# Nanobody mutations against proteic killer suppression protein

The target is proteic killer suppression protein from Chitinophagaceae.

Target sequence: MEIVFKNQELEDIFRTGKETGKPRYGQVIVKAFVKTVIILKRAPNTMLLTKLRSLHFEALKHDLKGYHSVRVNDQYRLVFKVVKKGLKVRIMVETIEIYSLEDYH

Starting nanobody, numbered sequentially along the chain: QLQLVETGGGLVKPGGSLRLSCVVSGFPVSIFNWAWVRQAPGKELEWVSSISPIKGSTYYEDSVKGRFTISTDNAKNTLYLQMSSLKPEDTAVYYCARAFGFRGGFAYWGQGTQVTVSS

Backbone model:
């Protein structure tokens, strides 16, 4: 799927593999984040994500309605939107818009 | 880019109430973890309360538990701290911040808002 970053900090971390300045997440979380984004980028659609049980791909509710998340590790989740642009009913084009990486404890 | 502006401070008598507001610009308030921190004159910053919208959880320092309530409003893109039963010891400058950790890793706070509890 196509990946679009709505969060410049996360885009910079993905491009370089590291944080700049004072660490916010730490290198373990940064590596897990990069790996997770690569999985999303290689996946053809969100239906594949539902089959990857370790991702815990879910639609969020209440204050986060319209967002989805996947597990980065036991402690962090990646928060994103799925933008669907179907020009044809037989072909679904999905874009992942990445918003945040949040501590989930 | 993320910007935070704190308002709602003032002078209040002991036992009184205030609601602090933190207007969030650049991002939806629901996608980050937030904290209120405070600094009394001549003291270090101390953590007051945190909220995790993704987990749906709130956290409080022991001295404010039962008196303060942290919340968010998506429609106004605003973080709140409702303060009740205020004490002279609550006198401080209050800041809202993005929280990267449970009780640490705060960033992006504004100029703060003064709360003074005095007879």
């Amino acid at each position: 799927m196509e990946i679009v970053f709505k969060n410049q900090e996360l885009e910079d971390i993905f491009r370089t593999g590291k944080e700049t300045g004072k660490p916010r997440y730490g290198q373990v979380i940064v590596k897990a984040f990069v790996k997770t984004v690569i999985i999303l980028k290689r996946a053809p659609n969100t239906m594949l994500l539902t089959k990857l049980r370790s991702l815990h791909f879910e639609a969020l509710k209440h204050d986060l309605k319209g967002y989805h998340s996947v597990r980065v590790n036991d402690q962090y989740r990646l928060v994103f939107k799925v933008v669907k642009k179907g020009l044809k009913v037989r072909i679904m084009v999905e874009t992942i818009e990445i918003y945040s990486l949040e501590d989930y404890h | 880019q993320l910007q935070l502006v704190e308002t709602g401070g003032g002078l209040v008598k002991p036992g009184g109430s205030l609601r602090l507001s933190c207007v969030v610009s650049g991002f939806p308030v629901s996608i980050f973890n937030w904290a209120w921190v405070r600094q009394a004159p001549g003291k270090e910053l101390e953590w007051v309360s945190s909220i995790s919208p993704i987990k749906g959880s709130t956290y409080y320092e022991d001295s404010v538990k039962g008196r303060f309530t942290i919340s968010t409003d998506n429609a106004k893109n605003t973080l709140y701290l409702q303060m009740s039963s205020l004490k002279p010891e609550d006198t401080a400058v209050y800041y809202c911040a993005r929280a990267f950790g449970f009780r640490g890793g705060f960033a992006y706070w504004g100029q703060g808002t003064q709360v003074t509890v005095s007879s």

Every structure and binding effect here is computed rather than measured.

## Trial 1: S to G at position 30, K to Y at 55, G to R at 101, A to Q at 107

Binder S30 contacts target D63 and L64, and binder K55 lies against target Y104 and H105. In CDR3, G101 and A107 graze target D103 and R24, respectively. Predicted affinity falls sharply. No reliable complex emerges, so the cause is unclear.

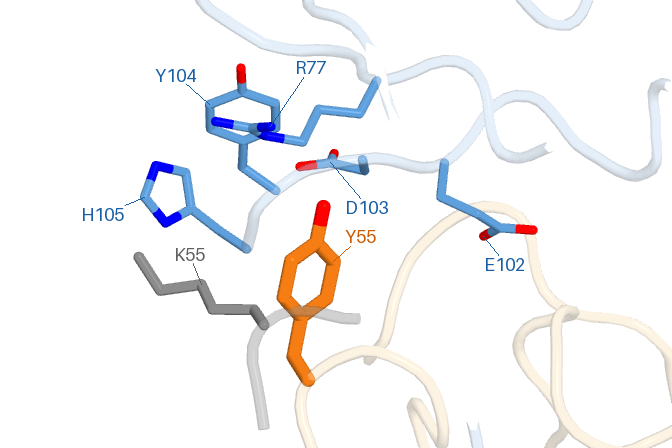
K to Y at position 55 (old side chain gray, new orange), with target R77 and E102 to H105 in blue. These views use one predicted model apiece and draw its polar contacts as dashes; the text goes by what most predictions agree on, which may be fewer bonds.

## Trial 2: K to M at position 55, G to H at 101, F to H at 102, A to D at 107

Binder K55 rests on the target's last two residues, while the three CDR3 residues only brush the surface. The variant comes out far behind in the prediction, with no dependable pose to explain why.

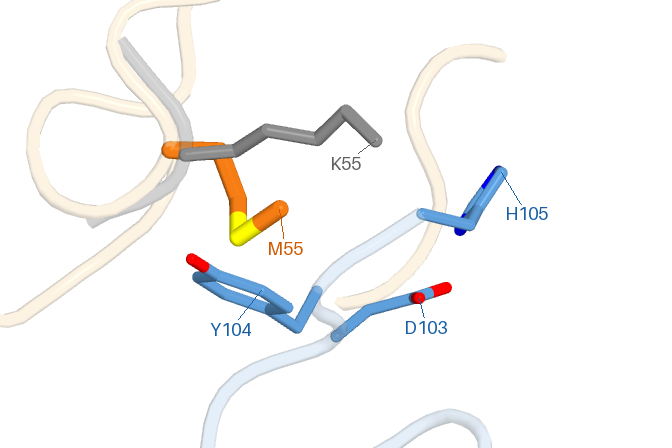
K to M at position 55, overlaid on the parent pose beside target D103, Y104 and H105.

## Trial 3: P to W at position 28, I to V at 54, G to N at 101, A to D at 107

In CDR2, I54 sits against target L60, L64, R77 and Y104; the others make glancing contacts. The set is predicted to be very harmful, leaving the binder's placement uncertain. Valine may underfill this largely hydrophobic patch, but its effect is not isolated.

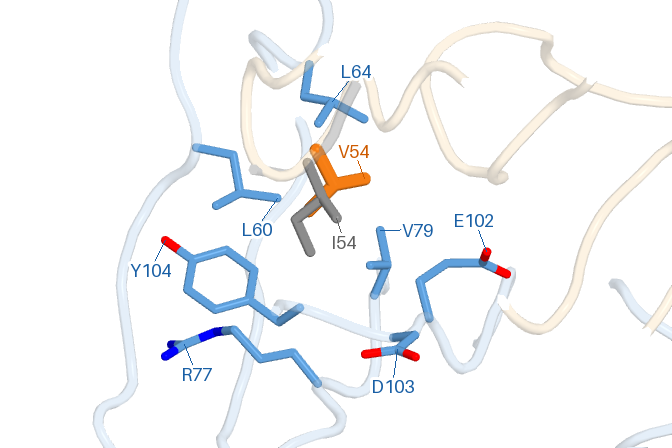
I to V at position 54, overlaid on the parent pose near target L60, L64, R77 and Y104.

## Trial 4: F to H at position 32, R to H at 98, G to N at 101, F to E at 106

In CDR3, R98 forms salt bridges with target E9 and E102. Binder F32 touches target S100, and the other two hardly reach the target. Predicted affinity falls steeply, and no credible pose remains. Histidine, short and mostly neutral, probably cannot replace arginine, though any of these mutations could contribute.

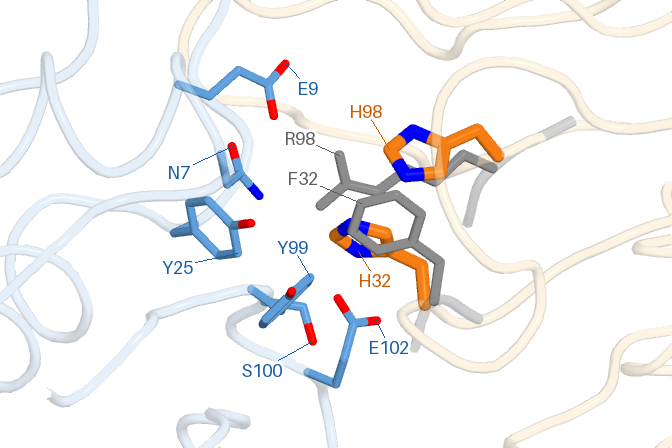
F to H at position 32 and R to H at 98, overlaid on the parent pose near target E9, S100 and E102.

## Trial 5: K to R at position 55, G to N at 105

Binder K55 contacts target Y104 and H105, while G105 in CDR3 has no steady partner. Predicted affinity rises, and this becomes the parent sequence.

R55 keeps those contacts and adds a hydrogen bond to the target H105 backbone. Binder N105 hydrogen-bonds to both backbone and side chain of target R24, which also gains a bond from the binder F106 backbone. The new amide plausibly anchors CDR3.

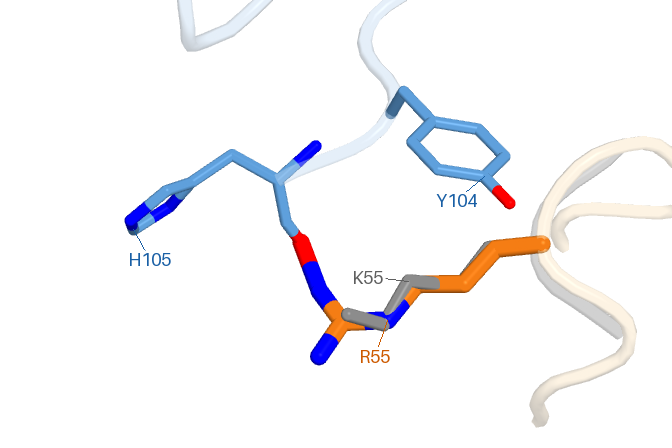
K to R at position 55, with target Y104 and H105.

## Trial 6: P to Y at position 28, I to V at 54, R to V at 55, F to Y at 100

Binder P28 skims target Y67, binder I54 and R55 both meet target Y104, and binder F100 leans on target R24 and Y25. The prediction puts this variant far behind. Shortening both CDR2 side chains may cost packing, but there is no trustworthy structure to check.

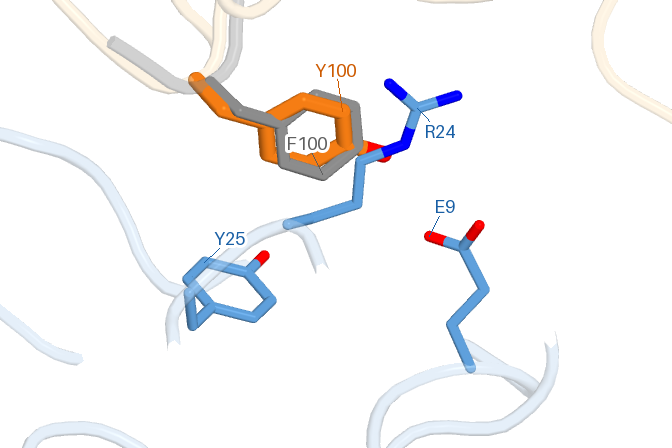
F to Y at position 100, overlaid on the parent pose near target E9, R24 and Y25.

## Trial 7: I to N at position 31

In CDR1, I31 nestles against target Y67 and Y99, and its backbone hydrogen-bonds to target S100. This mutation alone is predicted to be very harmful. The complex is no longer well defined, suggesting that these aromatic rings need a nonpolar partner.

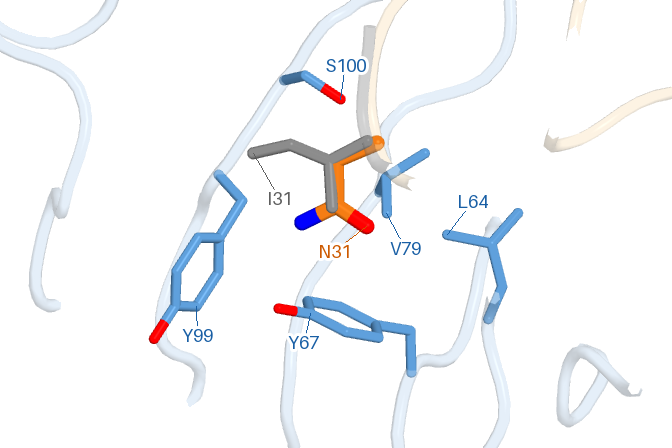
I to N at position 31, overlaid on the parent pose near target Y67, Y99 and S100.

## Trial 8: R to K at position 55

Binder R55 lies along target Y104 and H105, bonding to the latter's backbone. Predicted affinity holds level, and the parent sequence keeps arginine. Lysine makes the same contacts, so trial 5's gain probably comes from binder N105.

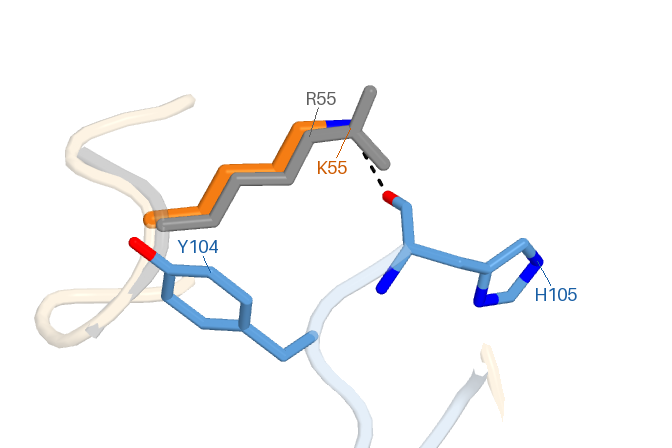
R to K at position 55, with target Y104 and H105.

## Trial 9: I to L at position 54

In the parent sequence, I54 touches target L64, E102 and Y104. Leucine comes out ahead in the prediction and is carried forward. It keeps target L64 and Y104 and exchanges E102 for L60 and V79. Branching farther from the backbone may let an equally large side chain fit this hydrophobic patch better.

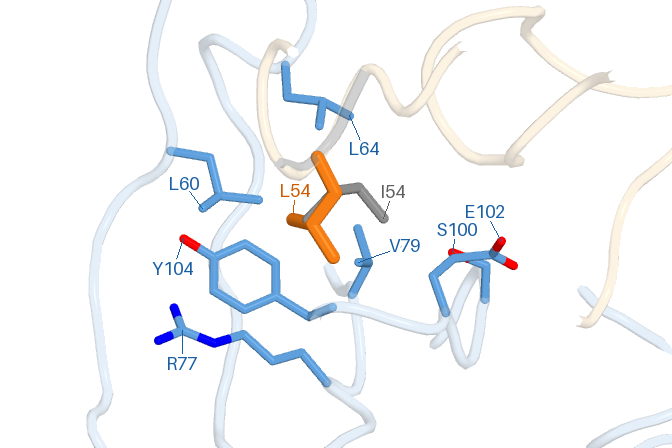
I to L at position 54, with target L60, L64, V79 and Y104.

## Trial 10: R to K at position 98

Binder R98 pairs with target E9 and E102 and hydrogen-bonds to target Y25. Predicted affinity falls sharply. Lysine retains only the E102 salt bridge. Charge alone seems insufficient, perhaps because arginine's broad guanidinium group offers more ways to hydrogen-bond.

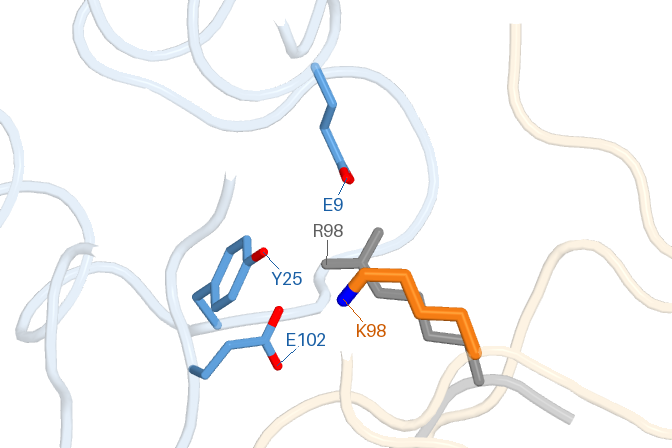
R to K at position 98, with target E9, Y25 and E102.

## Trial 11: S to N at position 52

In CDR2, S52 just reaches target D103. The mutation is predicted to be harmless but no improvement, and is not kept. N52 bonds to the target D103 backbone while binder R55 loses its bond to the target Y104 backbone, possibly an even trade.

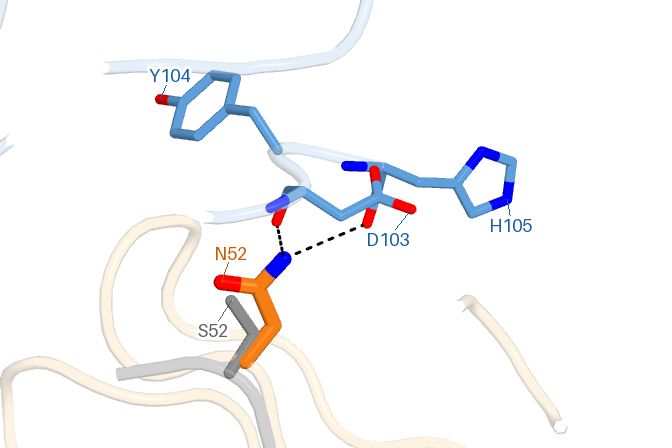
S to N at position 52, with target D103, Y104 and H105.

## Trial 12: P to G at position 53

Binder P53 only grazes target L64. Glycine comes out far behind in the prediction. Although binder Y59 gains a bond to target H105, binder S30 and L54 lose contact with target D63 and L60, respectively. Glycine's flexibility may loosen CDR2 and its surroundings.

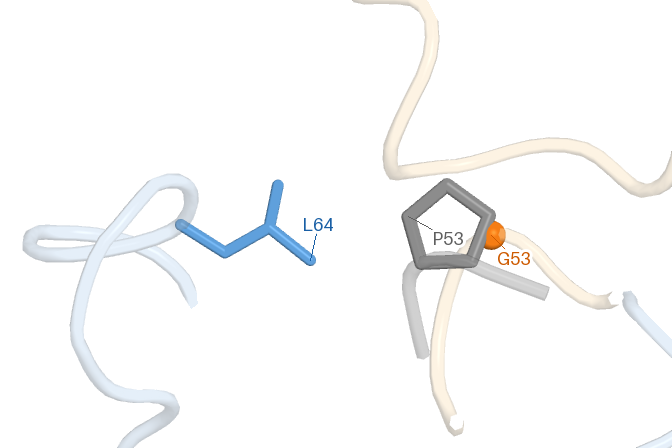
P to G at position 53, with target L64.

## Trial 13: I to T at position 31, L to P at 54, R to I at 55, F to K at 102

Binder I31 and L54 cover hydrophobic target patches, binder R55 holds the target's tail, and binder F102 brushes it. Predicted affinity falls heavily, with no convincing pose. Disturbing both hydrophobic contacts is a plausible but unisolated cause.

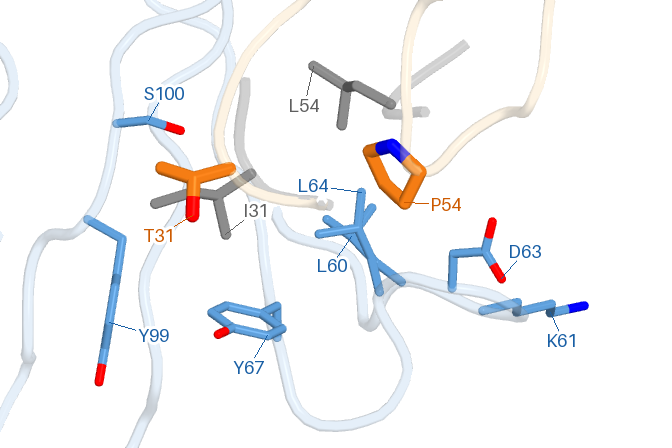
L to P at position 54 and I to T at 31, overlaid on the parent pose near target L60, L64, Y67 and Y99.

## Trial 14: P to T at position 53

Binder P53 has only its faint contact with target L64. The prediction is essentially unchanged, so proline stays. Threonine touches just as lightly, while binder L54 trades target L64 for R77. Proline's ring appears dispensable, perhaps because threonine also restrains the backbone more than glycine does.

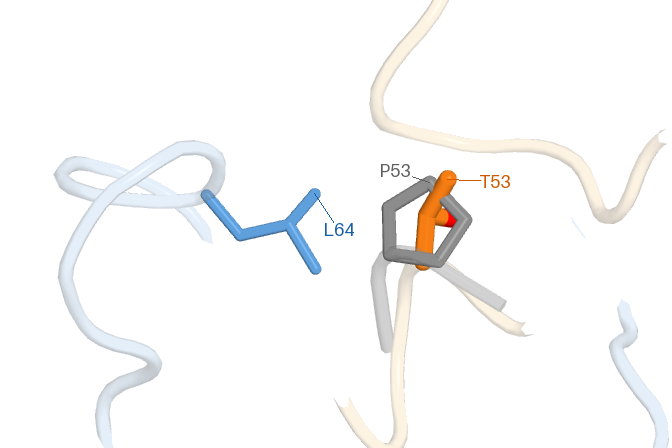
P to T at position 53, with target L64.

## Trial 15: F to W at position 100, F to Q at 102, N to D at 105, F to M at 106

Binder F100, N105 and F106 all engage target R24, and binder F102 skims target D103 and H105. The combination is predicted to be harmful.

Binder D105 forms salt bridges with target K22 and R24, and binder W100 hydrogen-bonds to target Y25. However, binder N33 loses its bonds to target E102 and D103, and binder R98 its bond to target Y25. These losses may outweigh the new charge pairs.

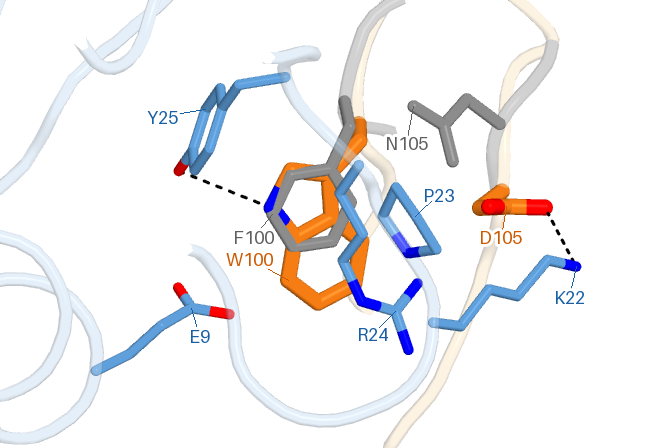
F to W at position 100 and N to D at 105, with target K22, R24 and Y25.

## Trial 16: S to K at position 30, R to L at 55, F to W at 100, F to S at 102

Binder S30 bonds to target D63, binder F100 covers target R24 and Y25, and the other two border the target's tail. The variant lands far behind in the prediction and cannot be placed reliably. Every variant replacing F100 has trailed, but none changes it alone.

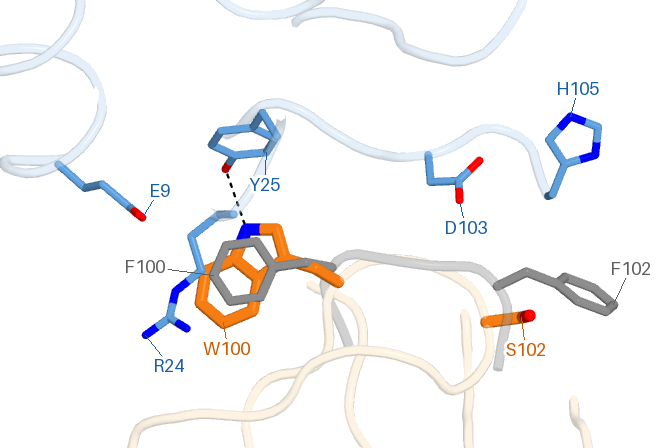
F to W at position 100 and F to S at 102, with target R24, Y25, D103 and H105.

## Trial 17: S to G at position 30, F to L at 32, S to N at 52, F to P at 102

Binder S30 contacts target D63 and L64, binder F32 meets target S100, and the other two graze target D103. Together the mutations are predicted to be helpful, and all are kept.

N52 again bonds to the target D103 backbone, while the other new residues touch only lightly. Binder F27, P28 and I31 gain packing against target Y99, Y67 and L64, respectively. CDR1 may settle closer, offsetting lost bonds to the target D63 and Y104 backbones, but no single mutation can be credited.

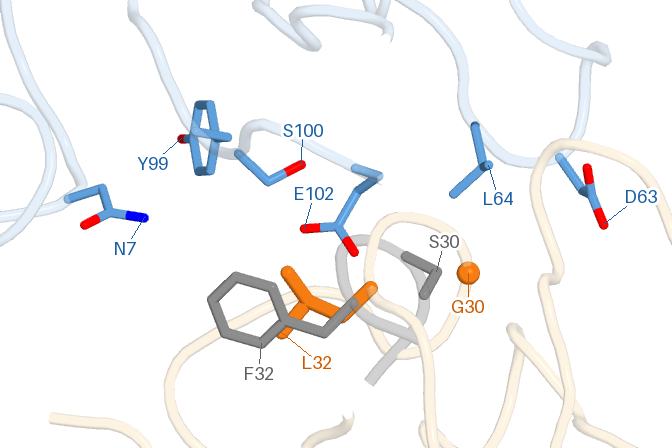
F to L at position 32 and S to G at 30, with target D63, L64, Y99 and S100.

## What the predictions favor

Trial 17 gives the best design, far ahead of the start in predicted affinity and with a confidently modelled interface. It carries G30, L32, N52, L54, R55, P102 and N105.

Final sequence: QLQLVETGGGLVKPGGSLRLSCVVSGFPVGILNWAWVRQAPGKELEWVSSINPLRGSTYYEDSVKGRFTISTDNAKNTLYLQMSSLKPEDTAVYYCARAFGPRGNFAYWGQGTQVTVSS

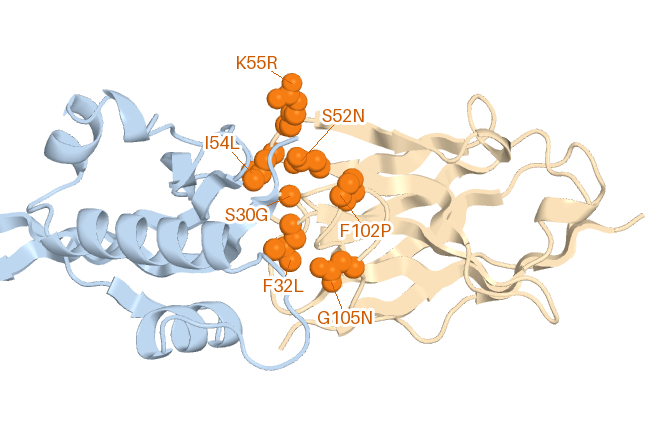
The final complex, with the target pale blue, the binder pale orange and mutated side chains as orange spheres.

The predictions favor two hydrophobic binder anchors: I31 against target Y67 and Y99, and L54 against target L60, V79 and Y104. In CDR3, they favor arginine at 98 facing target E102 and asparagine at 105 bonding to target R24, with binder F100 retained against target R24 and Y25. Binder N33 and N52 bond to the target D103 backbone, though N52 alone brings no gain. Either arginine or lysine at binder position 55 suits target Y104 and H105.

They disfavor asparagine at binder position 31, glycine at 53 and lysine at 98, each very costly on its own. Added salt bridges or hydrogen bonds need not raise predicted affinity when existing ones are lost.